Designing a nanobody against a CENP-V/GFA domain-containing protein

The target sequence: MLEMSHVGSCLCNQVKFSVTNEINTVYHCHCSLCRKQTGTGANAATLVNKDKFEWLSGLELVRTYKKETGFTSSFCSQCGSPVPNLVGTTDFMWIPLGLLDKDIVVLKKLNFCIVSKSNWVNTVDADESYDELPTLNELNILFD

The starting nanobody: EVQLVESGGGLVQAGGSLRLSCVASGISVSGRAIAWYRQPPGNERDWVATIARVGTYYADSVKGRFTVSRDNAKNTLYLQMNSLEPEDTATYYCWDVKLLIWGQGTLVTVSS

Here is the predicted structure of the unmutated complex.
């Protein structure tokens, strides 16, 4: 069985990771935490099972901020790039799409938390949109 | 105590080949992500390659010339270096990606 392998890296190229699964479903999340984590109008990302994720280099540079609610933000301490992190107690790794070294083939586009969208951000055309964050059961269906 | 010990460095002519070893003790190398780095004289440490649980990954500068492998029975990782160039001159280190443990390094000098 041949699986597609994707490599990503931070701005300074020292933190590197691999995803050994196809990445075909992407989302934009408009919640305030995602906006503050990324410093942009939405978090453009995907979720992958942690068993398909591996660090390749630079893990010693990764720092993690965790809110009491369980929200986490991992970043490269050298360059500041947000880098992947485990999503709470789930089996999902959060993958910021801007870190991927090569383009992907997108088959499904999602919007999350559209009720929290900033008025200066246009909604991305999407196949499905959610007012809030999908439930864990919905995420399991959407991403694996 | 967990340790990684590199060996196999030396002086080699350009175009030549060399195989480096990284012997682990205190842990099994099986299924672990272990990287090779190199530090050229007077420069910072650069990533060379990683053997992960799934797959092997290489810096562009060494792709096609270097091969990383593991021998679980000997608890050893190898870096096979072919078509060596003077720019490959460096101290080579193995590094356990999750435990953040360096070896002591082995010097490779590639002459003219």
């Amino acid at each position: 069985m041949l699986e597609m392998s994707h490599v990503g890296s931070c701005l300074c190229n020292q933190v590197k990771f691999s995803v050994t699964n196809e990445i075909n479903t992407v989302y934009h999340c408009h919640c305030s935490l995602c906006r503050k984590q990324t410093g942009t109008g939405a978090n453009a990302a995907t979720l992958v099972n942690k068993d398909k994720f591996e660090w390749l280099s630079g893990l010693e540079l990764v720092r993690t901020y965790k809110k009491e609610t369980g929200f986490t933000s991992s970043f490269c301490s050298q360059c500041g790039s947000p880098v992947p992190n485990l999503v709470g107690t789930t089996d999902f790794m959060w993958i910021p799409l801007g870190l991927l070294d090569k383009d992907i083939v997108v088959l499904k586009k999602l919007n999350f938390c559209i009720v929290s969208k900033s008025n200066w951000v246009n909604t991305v055309d999407a196949d499905e949109s959610y007012d809030e964050l999908p439930t864990l059961n919905e995420l399991n269906i959407l991403f694996d | 105590e967990v340790q990684l010990v590199e060996s196999g460095g030396g002086l080699v002519q350009a175009g030549g080949s060399l195989r480096l070893s990284c012997v682990a003790s205190g842990i099994s190398v099986s299924g672990r992500a272990i990287a090779w780095y190199r530090q050229p004289p007077g420069n910072e440490r650069d990533w060379v390659a990683t053997i992960a649980r799934v797959g092997t990954y290489y810096a562009d500068s060494v792709k096609g010339r270097f091969t990383v492998s593991r021998d679980n029975a000997k608890n050893t990782l190898y870096l096979q270096m072919n078509s060596l160039e003077p720019e490959d001159t460096a101290t080579y280190y193995c590094w356990d990606v999750k435990l953040l443990i360096w070896g002591q390094g082995t010097l490779v000098t590639v002459s003219s």

The site centres on the target strand E54, W55, L56 and S57, which leads through G58 to the helical residues L59 and E60. Strand residues V7, K16 and S18 and loop residues E3, M4, S5, T20 and D51 complete it. Numbering runs sequentially along each chain, without an antibody scheme, and mutations always refer to the binder. Every structure and binding outcome here is predicted by computation, and none is measured.

At the start, the binder's CDR2 makes hydrogen bonds from T50 to the backbone of target L56, from R53 to target D51 and E54, from V54 to target E54, and from Y57 to target S5. In CDR3, V97 rests on target W55 and L56, while W95 and L100 meet the helix. Framework W47 lies against target K16 and S57. Each trial is compared with the incumbent, the best design so far.

Trial 1 combines T50V and L100Y, and the modelled interaction gets weaker. Valine is shaped like threonine and still contacts target L56, but it has no hydroxyl, so the hydrogen bond to that residue's backbone disappears. Binder Y100 meets target L59 and E60, as leucine does. The lost bond is the likelier cause, though the pair does not separate the two effects.

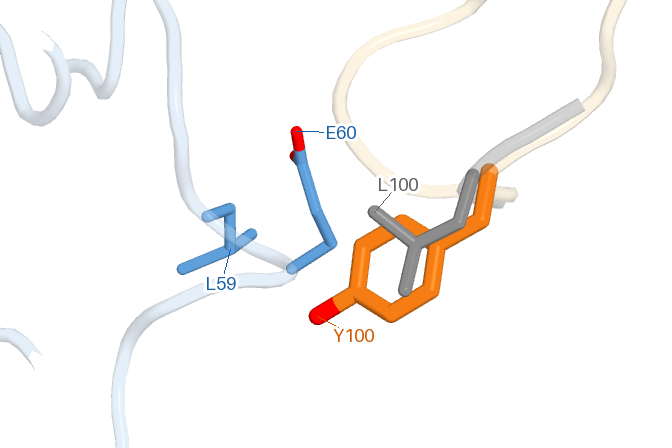
L100Y beside target L59 and E60, with the old side chain gray, the new one orange and the target's residues blue. These views use one predicted model apiece and draw its polar contacts as dashes; only those that persist from model to model count as bonds in the text.

Trial 2, A52K, makes the modelled interaction much weaker. The binder's alanine only grazes target E54 and L56, and with lysine there the complex has no reliable predicted arrangement. A nearby glutamate might seem to invite a positive charge, but the result suggests there is too little room for a long side chain.

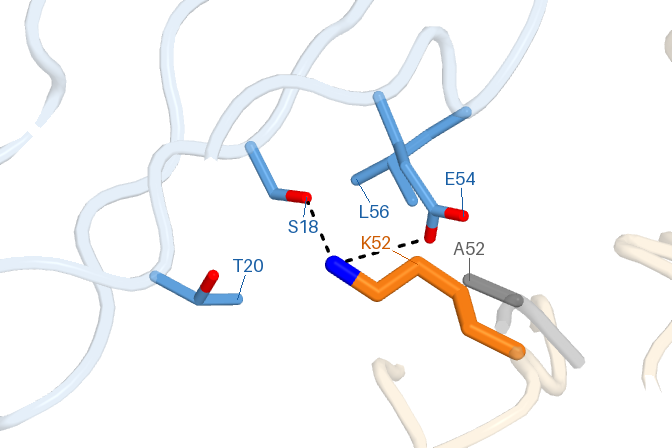
A52K with target S18, T20, E54 and L56.

Trial 3 pairs A52V with Y57M, and again the modelled interaction is far weaker, with no dependable placement of the binder. Binder Y57 normally bonds to target S5 and covers V7, S18 and L56. Methionine has neither its ring nor its hydroxyl, and valine adds bulk at position 52. Either could be responsible.

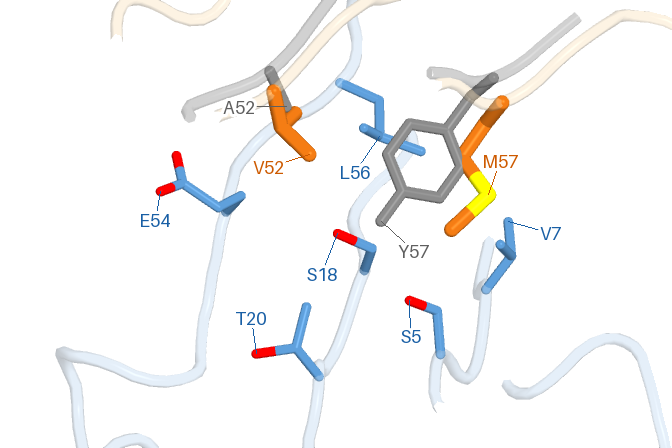
Y57M and A52V with target S5, V7, S18, T20, E54 and L56.

In trial 4, A33L, V54S, V97R and K98S together weaken the modelled interaction sharply. No trustworthy complex emerges, so there are no new contacts to read. Arginine puts a charge where binder V97 lies against target W55 and L56, and leucine enlarges a residue beside target E54 and W55. The serines shorten side chains near target T20 and L59. No single mutation can be blamed.

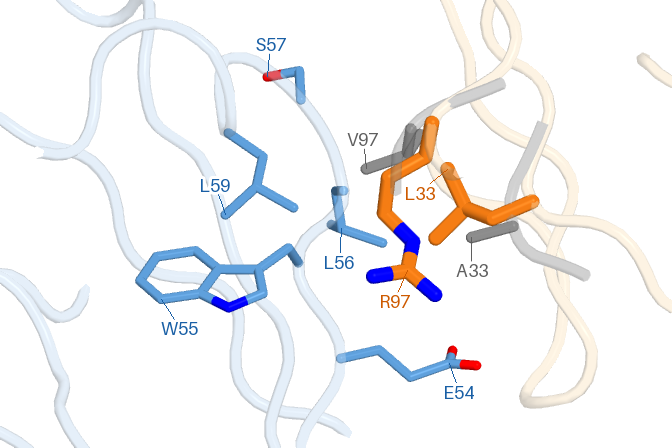
V97R and A33L with target E54, W55, L56, S57 and L59.

Trial 5 brings T50K and K98R, and the modelled interaction becomes much weaker, leaving the binder's position uncertain. K98R is a conservative exchange at a residue that only brushes target L59. T50K is more suspect, because it replaces a compact hydrogen-bonding residue against target L56 with a long, charged one.

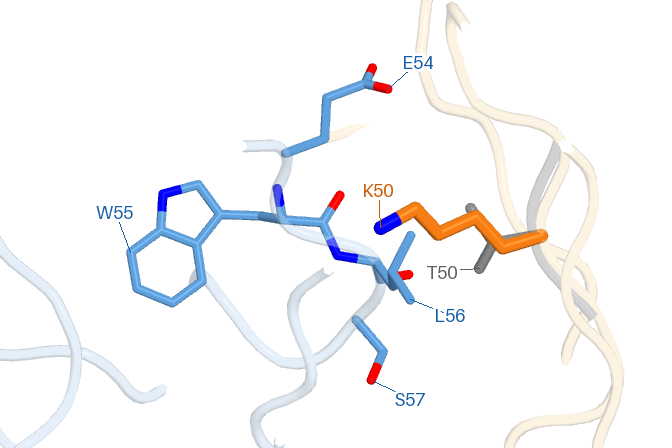
T50K, with the variant overlaid on the earlier design's pose, near target E54, W55, L56 and S57.

With Y57F and V97F, trial 6 gives a weaker modelled interaction. Binder F57 keeps its contacts with target V7 and L56 but loses S18 and the hydrogen bond to S5. Binder F97 reaches further than valine, adding target S57 and L59. Elsewhere, binder Y37 gains a bond to target E60 and binder R53 one to target T20, but R53 and V54 lose their bonds to target D51 and E54. The new contacts apparently do not repay this disturbance of CDR2.

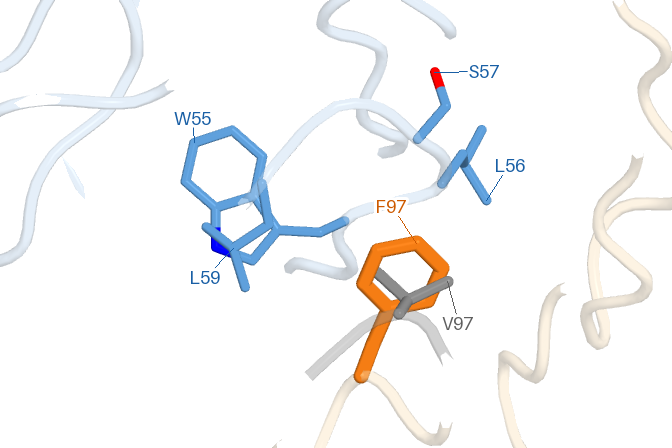
V97F against target W55, L56, S57 and L59.

Trial 7 introduces T50M and A52H, and the modelled interaction weakens greatly. The prediction settles on no convincing complex. Methionine cannot reproduce threonine's bond to the backbone of target L56, and histidine is far larger than alanine. Both add volume next to the target strand, so crowding is a reasonable inference.

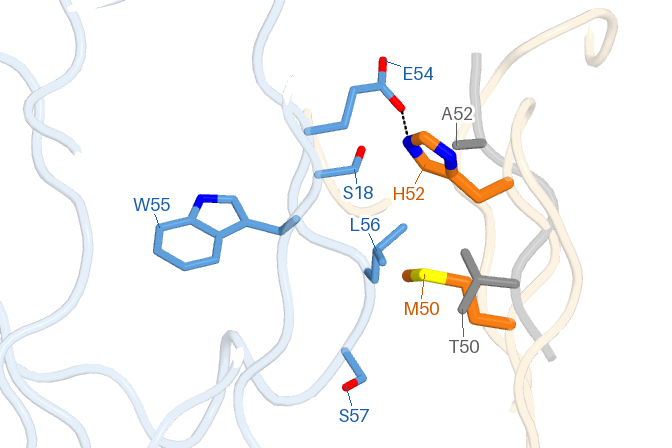
T50M and A52H with target S18, E54, W55, L56 and S57.

For trial 8, K98R and L100D, the modelled interaction is weaker. Arginine skims target L59 just as lysine does. Aspartate gives up leucine's contacts with target L59 and E60 and sets a negative charge near that glutamate, which probably repels it. The backbone bond from binder V54 to target E54 also goes. Since K98R appears here in a well-defined complex, T50K looks more clearly like the trouble in trial 5.

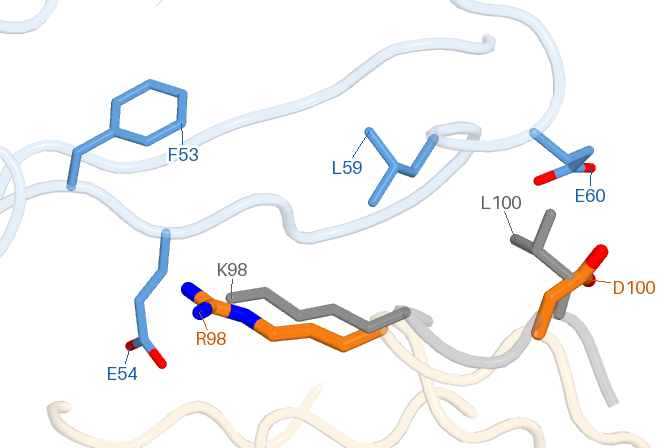
L100D and K98R with target F53, E54, L59 and E60.

Trial 9 tests T50E alone, and the modelled interaction is much weaker, with no reliable binding arrangement. Glutamate is longer than threonine and cannot ordinarily donate a hydrogen bond as its hydroxyl does. Taken with the valine, lysine and methionine variants, this suggests that the spot against target L56 needs a residue both small and able to bond to the backbone.

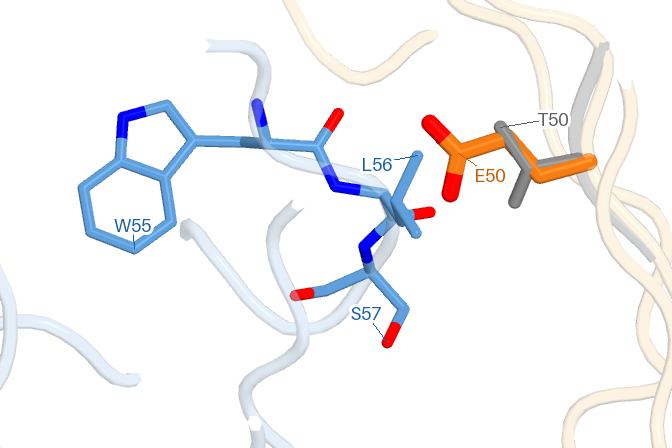
T50E, with the variant overlaid on the earlier design's pose, near target W55, L56 and S57.

Trial 10 makes the CDR1 mutation A33I, which greatly weakens the modelled interaction. Alanine has only glancing contact with target E54 and W55, yet isoleucine leaves the binder without a credible placement. Its branched bulk may not fit there, and leucine in trial 4 may face the same problem. A light contact does not imply spare room.

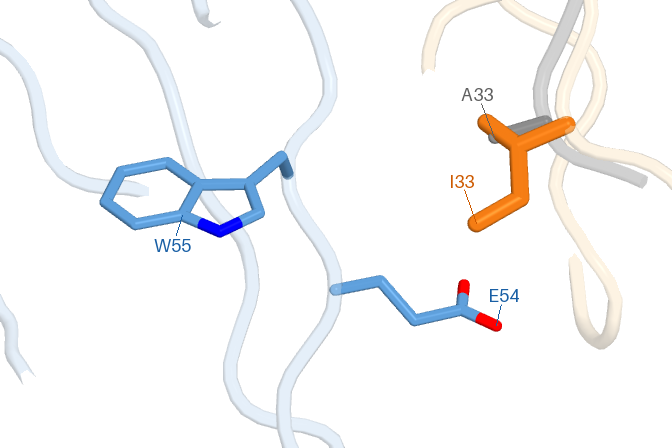
A33I beside target E54 and W55.

Trial 11, K98V, leaves the modelled interaction about the same. Valine, like lysine, hardly reaches target L59. Binder R53 picks up contact with target E54, while binder W95 loses contact with target E60. The positive charge at position 98 seems dispensable. The starting design remains the incumbent.

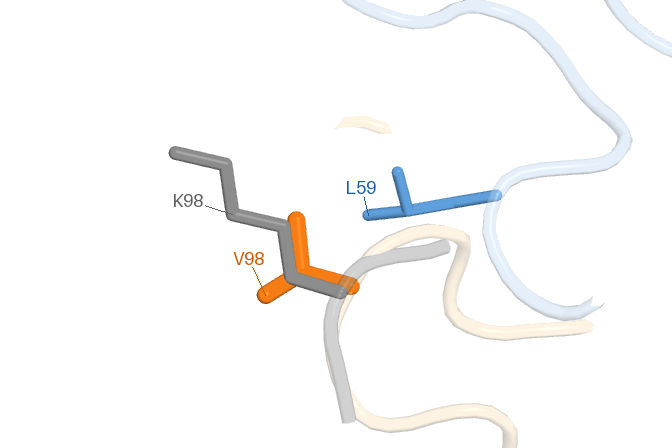
K98V near target L59.

Trial 12 combines R53K and L100I, and the modelled interaction gets stronger. Binder K53 keeps the backbone bond to target E54 but lacks arginine's bond to the backbone of target D51. Binder I100 stays against target E60 and leaves L59. Both mutations preserve the character of the side chain, and the contacts do not explain the gain. Both carry forward in the new incumbent.

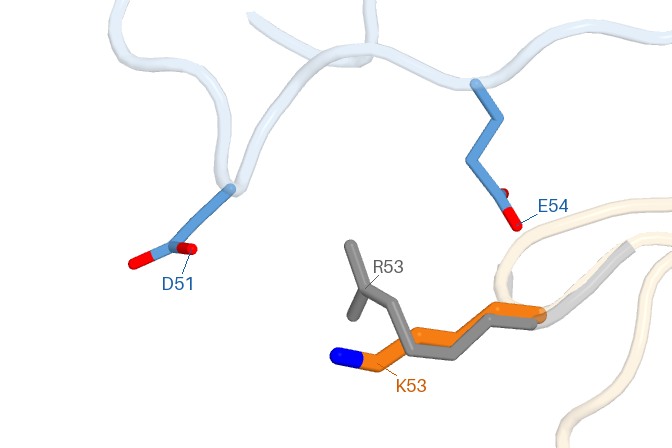
R53K beside target D51 and E54.

In trial 13, A33P and A52G make the modelled interaction weaker than the incumbent's. Proline grazes target W55 as alanine does. Glycine stays near target E54 but no longer reaches L56, and binder V54 loses its backbone bond to target E54. The complex remains defined, which fits a preference for compact residues at these positions. Proline restricts a backbone and glycine loosens it, so either might shift the loops.

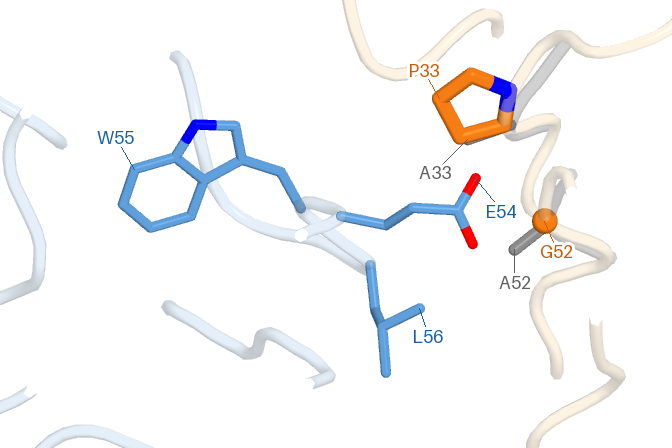
A33P and A52G with target E54, W55 and L56.

Trial 14 takes A33P and A52G together with G55F and K98L, and the modelled interaction gets stronger. Binder G55 has no lasting contact with the target, whereas phenylalanine lays its ring against target E3, S5 and T20. Binder L98 lightly touches target W55 as well as L59, and binder K53 gains contact with target E54. Binder V54 loses both its contact with target T20 and its bond to target E54.

Comparison with trial 13 places the benefit in G55F and K98L, at least in this background. The ring is the likelier source, since it covers new surface and earlier changes at position 98 show no benefit, but it is not tested alone. All four mutations enter the incumbent.

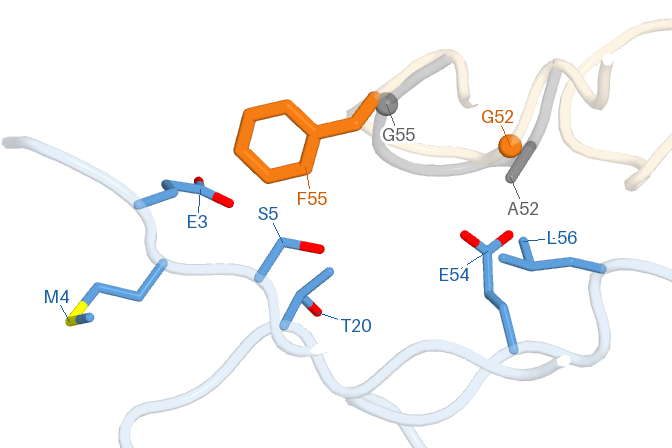
G55F and A52G with target E3, M4, S5, T20, E54 and L56.

Trial 15 is W95N, and the result is a stronger modelled interaction. The binder's tryptophan lies against target E60, while asparagine makes no persistent target contact. Removing a large ring may let CDR3 settle more comfortably, although the contacts do not establish this. The mutation is kept.

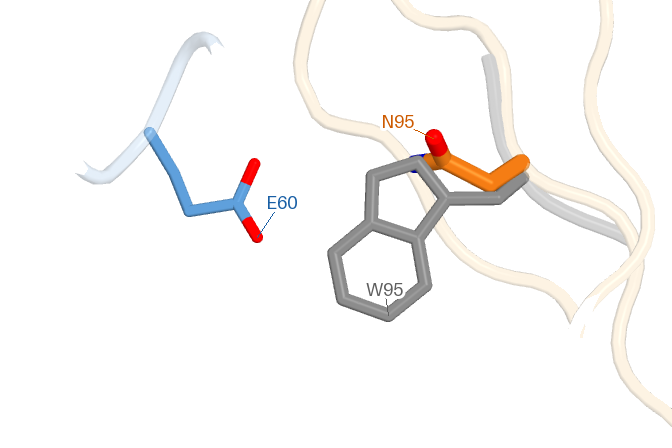
W95N near target E60.

This incumbent is the best design overall, carrying A33P, A52G, R53K, G55F, W95N, K98L and L100I. Its modelled interaction is much stronger than that of the starting nanobody, and its interface is predicted with confidence.

The final sequence: EVQLVESGGGLVQAGGSLRLSCVASGISVSGRPIAWYRQPPGNERDWVATIGKVFTYYADSVKGRFTVSRDNAKNTLYLQMNSLEPEDTATYYCNDVLLIIWGQGTLVTVSS

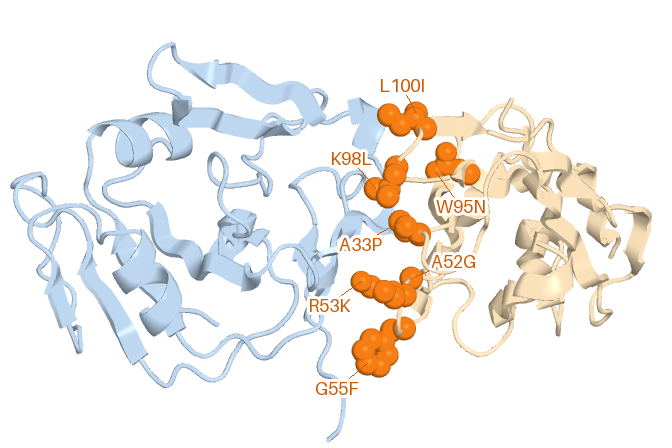
The whole final complex, with the target pale blue, the binder pale orange and the side chains that differ from the start as orange spheres.

The predictions favor a binder that hydrogen bonds to the backbone along the target's E54 to G58 stretch and covers the neighbouring side chains. In the final model, binder T50 bonds to target L56, binder K53 to target D51 and E54, and framework Y37 to target G58. Aromatic residues cover the adjoining surface: binder W47 on target K16 and S57, F55 on target E3, S5 and T20, and Y57 on target V7 and L56, with hydrogen bonds to target S5 and S18. In CDR3, aliphatic V97 and L98 meet target W55, and I100 meets target E60.

The predicted preferences are therefore threonine at binder position 50, compact residues at 33 and 52, an aromatic ring at 55, tyrosine at 57 and modest hydrophobic side chains at 97 and 100. Position 98 is tolerant, and asparagine is favored over tryptophan at 95. The models argue against bulk at 33, 50 and 52, charge at 50 or 52, and probably an acidic residue facing target E60.